Interviewer: The target is a Holliday junction resolvase from Eubacteriales: MSNKSNGTDFEKEFAQKLSDHGFWVHRMQDNQNGQPFDVIAARDGETLVFDCKDCRSGSFYLRRIEENQKNAMKLWMECGNSEGIFVVRFPDGEAFLMGISDLEEAWSNGIRHIDRGHAKYYGAPLGAWLERIEQL

The starting binder is a nanobody, with each chain numbered sequentially: QLQLVESGGGLVQPGGSLRLSCAASGFNILFHYIAWVRQPHGKGLEYIATIYSLLGKIYYSDSVKGRFTISRDNAKNTLYLQMNSLKPEDTAMYYCARLRRKRSLDISYKGQGTQVTVSS

The two are predicted to dock like this:
């Protein structure tokens, strides 16, 4: 599937972009039991959590979302926090942000993997998202 | 603490327009699903519209699609609902709410509301 080294590089790059935009950022360490998200970031009393997917095949297969991630993000949101966000990078290096509820909507519509067209429809390009953050 | 304060309600004739405001404090609306929900007299809450500015997403219920427009002003941390072509069935208490999910009545916080009455 994806190269582990490349996935780690994407996480570092994304975390750096958040830090450059004024977020306090922490990258979560891998563990054998899995982790609910890769990056936690905070700014102005708000906390965001992200899971990064580096998709070499050009598709993000929704079955790659583990049940423990879904359950953890659901609990995170039930505790009053912002929805967990998946950051999906395609082979040309362009990345899109999609909320877990956007992915649930795609699944309910019969979609089992996200290509670039789906990402444009359900999500937002990372660049546009960063521009919205800068205008704060 | 967290505060959502609605305003702009009133009495209006069918076909008329109103603009509701929701001033938020204690959190930044950019990072949350913020919605308008309404409660007709003697009935439960009804979802109207949601904005999630962080991802640039706006959602409307079928009952208001095409007539109502949700928007926001980042500098004022304020949410708006422009209501056009109002009908008697739009009569309700309107609330600004912070949601856990985009098109859900899973409300983490709700304001005190503003009354909208549409009648001849």
């Amino acid at each position: 599937m994806s190269n582990k080294s490349n996935g780690t590089d994407f996480e570092k790059e994304f975390a750096q972009k958040l830090s450059d935009h004024g977020f306090w950022v922490h990258r979560m360490q891998d563990n054998q039991n899995g982790q609910p998200f890769d990056v936690i970031a905070a700014r102005d009393g708000e906390t965001l959590v992200f899971d990064c997917k580096d998709c070499r095949s050009g598709s993000f297969y929704l079955r790659r979302i583990e049940e423990n991630q879904k359950n953890a993000m659901k609990l995170w949101m039930e505790c009053g926090n912002s929805e967990g966000i998946f950051v999906v990078r395609f082979p040309d290096g362009e990345a899109f942000l999609m909320g877990i509820s956007d992915l649930e909507e795609a699944w309910s519509n019969g979609i089992r993997h996200i290509d670039r067209g789906h990402a444009k429809y359900y999500g937002a390009p990372l660049g546009a998202w960063l521009e919205r953050i800068e205008q704060l | 603490q967290l505060q959502l304060v609605e305003s702009g309600g009133g009495l209006v004739q069918p076909g008329g327009s109103l603009r509701l405001s929701c001033a938020a404090s204690g959190f930044n609306i950019l990072f949350h699903y913020i919605a308008w929900v309404r409660q007709p007299h003697g009935k439960g809450l009804e979802y109207i519209a949601t904005i999630y500015s962080l991802l640039g997403k706006i959602y409307y219920s079928d009952s208001v699609k095409g007539r109502f427009t949700i928007s926001r002003d980042n500098a004022k941390n304020t949410l708006y609902l422009q209501m056009n072509s109002l009908k008697p069935e739009d009569t309700a208490m309107y609330y600004c709410a912070r949601l856990r999910r985009k098109r859900s009545l899973d409300i983490s916080y709700k304001g005190q509301g503003t009354q909208v009455t549409v009648s001849s």

Designer: All structures and outcomes here come from computation rather than measurement.

Interviewer: What does G56A do in the binder?

Designer: Predicted binding is essentially unchanged. Glycine and alanine both just graze target R132. A salt bridge appears elsewhere, between binder R101 and target E104, but the starting design remains the incumbent.

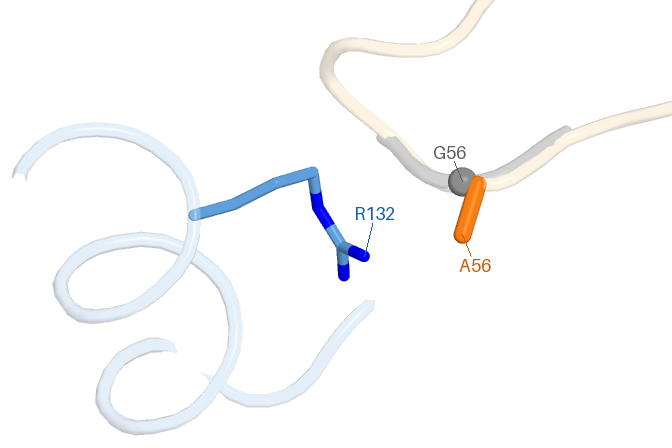
G56A beside target R132, with the old side chain gray, the new one orange and the target blue. Throughout, dashed lines are the polar contacts of just the one model drawn; the discussion ignores those that don't recur across predictions.

Interviewer: What about L55T?

Designer: Predicted affinity decreases, so leucine stays. It rests against target L97, and the smaller, more polar threonine may give up that hydrophobic contact, though its placement is uncertain.

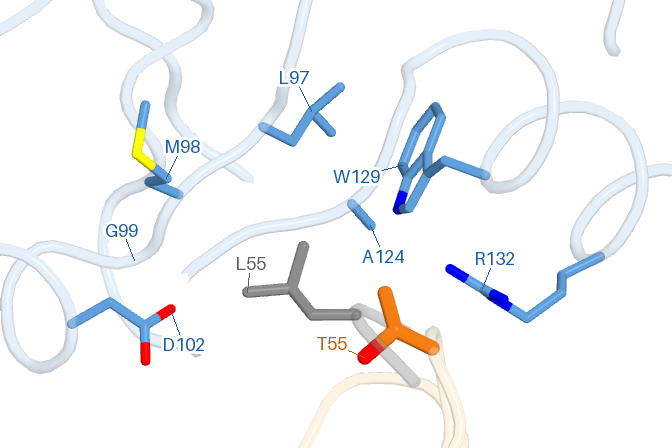
L55T laid onto the earlier pose, near target L97, M98 and A124.

Interviewer: And F27M?

Designer: It is predicted to destabilize the complex greatly, and is dropped. Binder F27 only brushes target E46, and methionine cannot be placed reliably, so contacts don't explain the loss. The ring may support the binder's own loop.

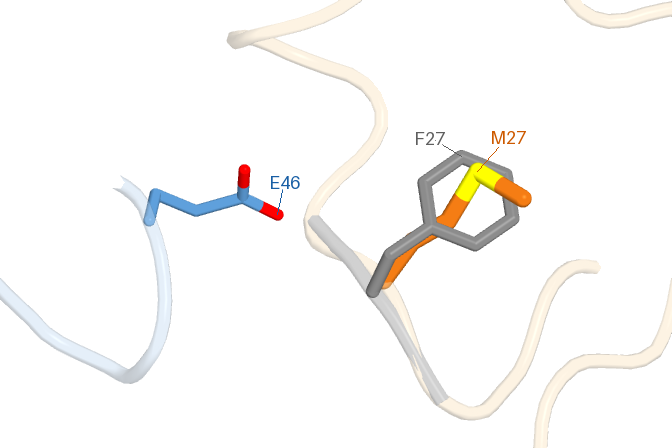
F27M laid onto the earlier pose, beside target E46.

Interviewer: How does S53D fare?

Designer: The modelled interaction gets weaker, so serine stays. It lies just within reach of target R132. Aspartate could in principle pair with that arginine, but no dependable structure supports this, and the cause is unclear.

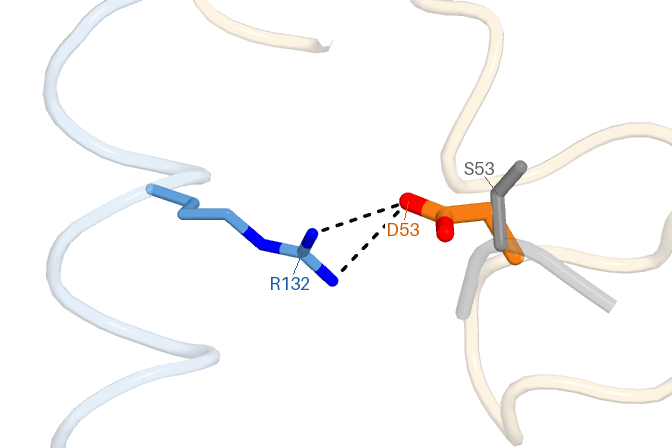
S53D beside target R132.

Interviewer: What happens with F31K/G56E?

Designer: Predicted binding is sharply reduced, and neither mutation is kept. Binder F31 lies against target E46, L48 and L136, while G56 skims target R132. The new arrangement is uncertain. Lysine probably suits those leucines poorly, but the glutamate could also contribute.

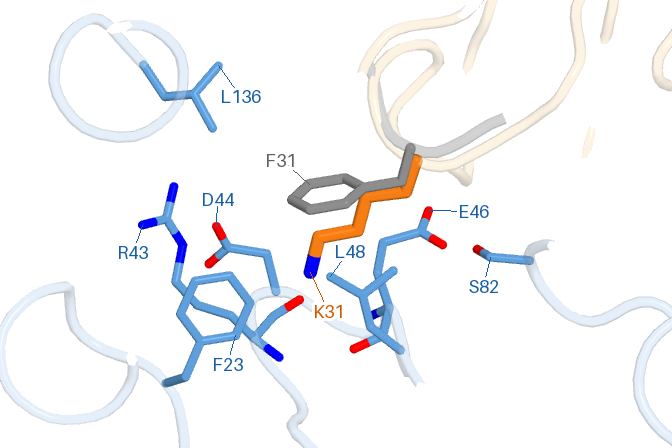
F31K laid onto the earlier pose, near target E46, L48 and L136.

Interviewer: And F31R/K57S/R100Y/K102H?

Designer: The set is predicted to be harmful, and the incumbent stands. Besides F31's packing, it puts at risk binder K57's hydrogen bonds to the backbone of target Y121 and Y122, and binder K102's salt bridges to target D102 and E105. Binder R100 hardly meets target M77 and E78. Without a reliable pose, the causes cannot be separated.

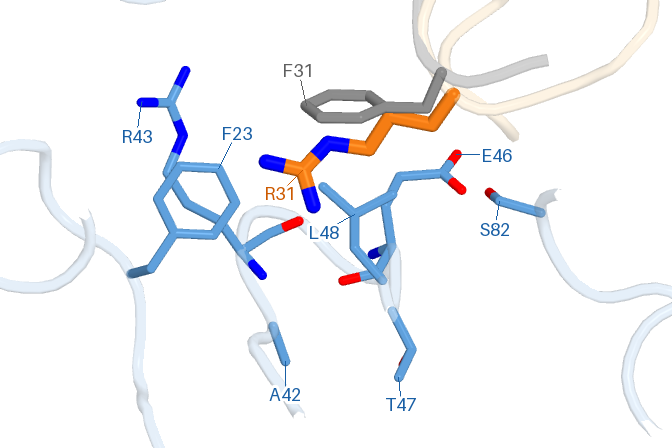
F31R laid onto the earlier pose, near target F23, E46 and L48.

Interviewer: What does N28W do?

Designer: Predicted affinity increases, making this the incumbent. Tryptophan keeps asparagine's backbone hydrogen bond to target E46, adds a hydrogen bond to D44, and lies against D44 and L136. Its broad ring with a polar NH seems suited to that mixed surface. Binder L30 also gains contact with target R132 and I133, although binder Y33 and R98 lose hydrogen bonds to target S101 and G80, respectively.

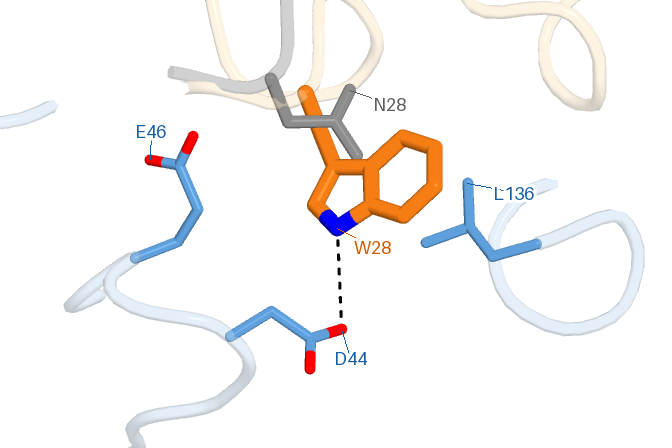
N28W among target D44, E46 and L136.

Interviewer: What comes of W28S/R101G/K102R/S108G?

Designer: Predicted binding is reduced, so none carries forward. Binder S28 retains only the backbone bond to target E46, and binder F31 loses target L136. Arginine at 102 preserves the salt bridges to target D102 and E105, while binder positions 101 and 108 make no lasting contact before or after. Losing the tryptophan is a plausible cause, though it isn't isolated.

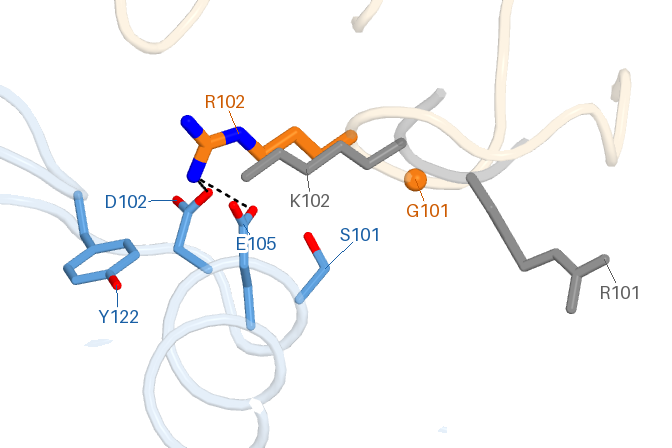
K102R and R101G near target S101, D102, E105 and Y122.

Interviewer: How about L30W/L55E?

Designer: The modelled interaction gets much weaker, and both leucines stay. Binder L30 sits against target R132, I133 and L136, and binder L55 against target L97. Neither replacement has a trustworthy position. Bulk at 30 or charge at 55 could be responsible.

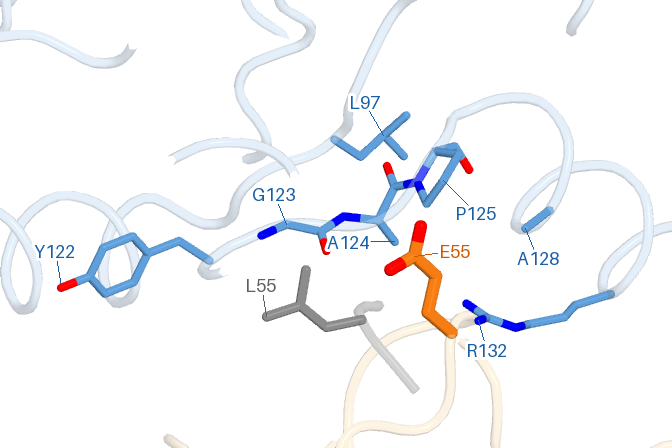
L55E laid onto the earlier pose, near target L97, A124 and R132.

Interviewer: And the round with F27K/L30W/F31M/R98L?

Designer: Predicted affinity decreases steeply, leaving the incumbent in place. Binder F31 nestles among target F23, E46, L48, I133 and L136, and changing it together with L30 may spoil that fit, though the variant's pose is unresolved. Binder R98 has no stable contact to lose, but replacing F27 was already costly alone.

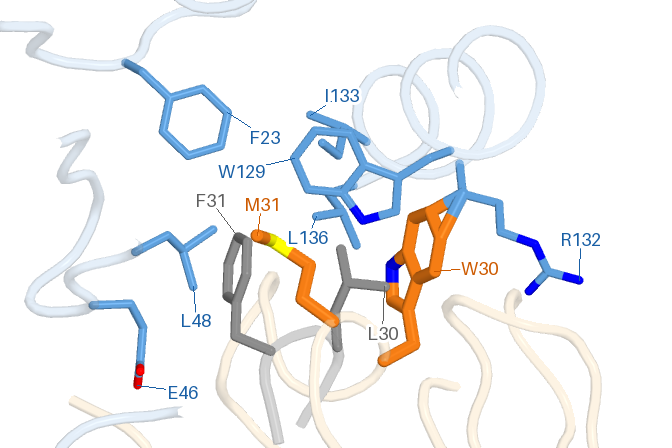
F31M and L30W near target F23, L48, I133 and L136.

Interviewer: What about W28N/L30F/L55V/R103D?

Designer: This combination is predicted to destabilize the complex and is set aside. Binder N28 lacks tryptophan's contacts with target D44 and L136. Binder F30 adds target W129, V55 trades target L97 for G123 and A124, and binder position 103 stays unengaged. The new packing apparently fails to offset the losses.

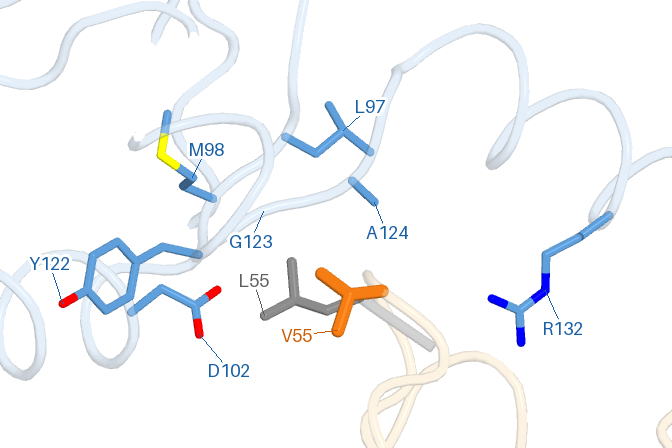
L55V near target L97, G123 and A124.

Interviewer: How does F31D/K102T turn out?

Designer: It is predicted to be very harmful, and is discarded. The geometry is uncertain, but aspartate would bring negative charge toward target E46 and its hydrophobic neighbours, while threonine cannot replace lysine's salt bridges to target D102 and E105. Either could matter.

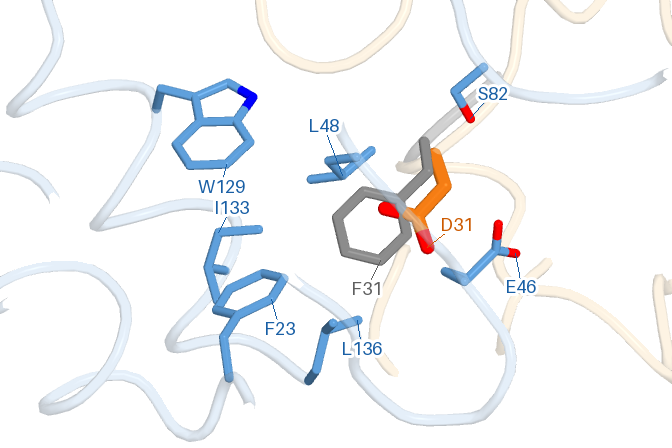
F31D laid onto the earlier pose, near target E46, L48 and I133.

Interviewer: And W28R/L55P/R103D/D106N?

Designer: Together they are predicted to be harmless, with no clear gain, so the incumbent holds. Binder R28 forms a salt bridge with target D44 and keeps the backbone bond to E46, but lacks the L136 contact. Proline at 55 exchanges target L97 for A124, A128, W129 and R132. Binder positions 103 and 106 still lack steady partners. Gains and losses may cancel.

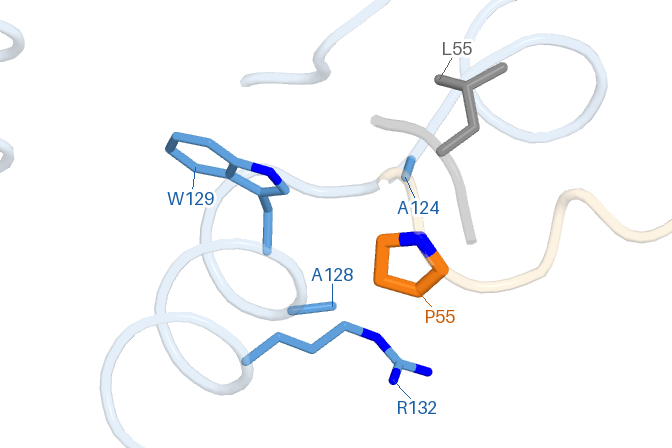
L55P near target A124, A128, W129 and R132, with the old binder laid onto the new pose.

Interviewer: What does F27Y/W28N do?

Designer: Predicted binding is greatly reduced, and neither is retained. Returning to asparagine removes the ring that meets target D44 and L136, but the starting design had a defined pose with N28, and this variant has none. That suggests tyrosine is poorly tolerated at 27, for reasons F27's faint contact with target E46 doesn't reveal.

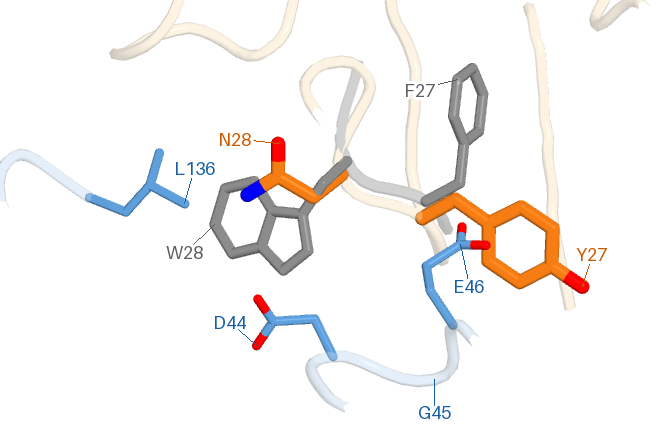
W28N and F27Y near target D44, G45, E46 and L136.

Interviewer: What about Y33W/L55H/K57R/R103H?

Designer: The modelled interaction gets stronger, and this becomes the incumbent. Binder W33 replaces a hydrogen bond to target E83 with packing against E83 and S101. Binder H55 leaves target L97, hydrogen bonds to D102 and meets G123 and A124. Where lysine only grazed target Y121 and Y122, binder R57 bonds to Y121's backbone and forms a salt bridge with E105. Binder position 103 remains free. The new polar contacts plausibly suit this acidic helix, but no mutation earns the credit alone.

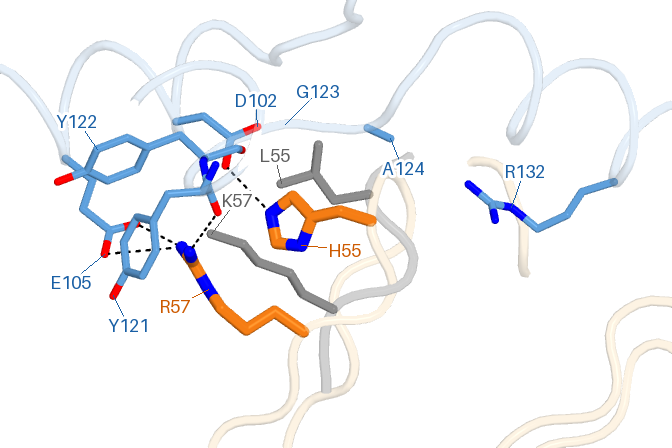
L55H and K57R near target D102, E105, Y121 and G123.

Interviewer: And W33M/K102R?

Designer: The pair is predicted to stabilize the complex, and both are kept. Binder M33 still rests on target E83 but no longer on S101. Binder R102 keeps lysine's contacts with target S101, D102 and E105 and adds a salt bridge to E83. Arginine's broad charged group may span these acids better, perhaps given room by the slimmer methionine. K102R also appeared in a losing set, so its separate effect is unknown.

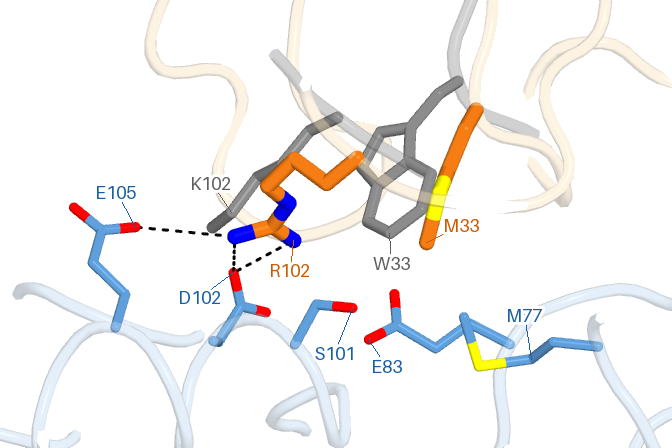
K102R and W33M near target E83, S101, D102 and E105.

Interviewer: Which design comes out best overall?

Designer: The one carrying N28W/Y33M/L55H/K57R/K102R/R103H. Its predicted binding is greatly improved over the start, and its interface is confidently modelled: QLQLVESGGGLVQPGGSLRLSCAASGFWILFHMIAWVRQPHGKGLEYIATIYSLHGRIYYSDSVKGRFTISRDNAKNTLYLQMNSLKPEDTAMYYCARLRRRHSLDISYKGQGTQVTVSS

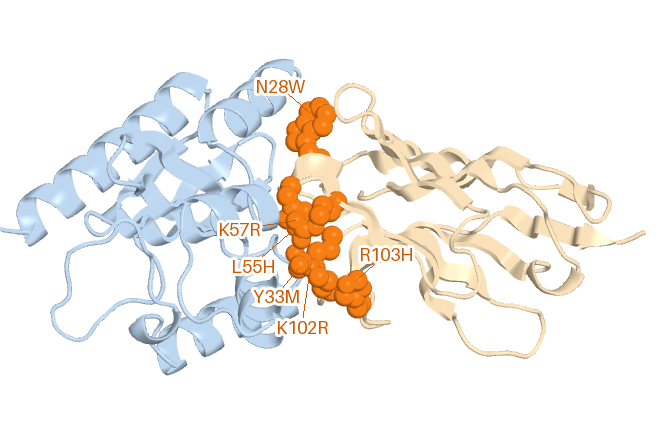
The whole final complex, with the target pale blue, the binder pale orange and side chains that differ from the start as orange spheres.

Interviewer: What does this target want from a binder?

Designer: The predictions favor hydrophobic packing flanked by partners for the target's acids. Binder L30, F31 and L54 cover the nonpolar surface formed by target L48, I85, L97, M98, W129, I133 and L136. Beside it, tryptophan at binder position 28 reaches target D44 and L136, and binder H32 hydrogen bonds to target E46. Target E83, D102 and E105 appear to favor hydrogen-bond donors and positive charge, supplied by binder H55, R57 and R102 with M33 packing alongside, though that evidence comes from combined mutations.

The predictions also favor keeping binder F27, despite its scant contact, and avoiding aspartate at 53 and threonine at 55. Every combination with a charge at 31, an aromatic ring at 30 or a small polar residue replacing W28 fares worse, so those are best avoided too.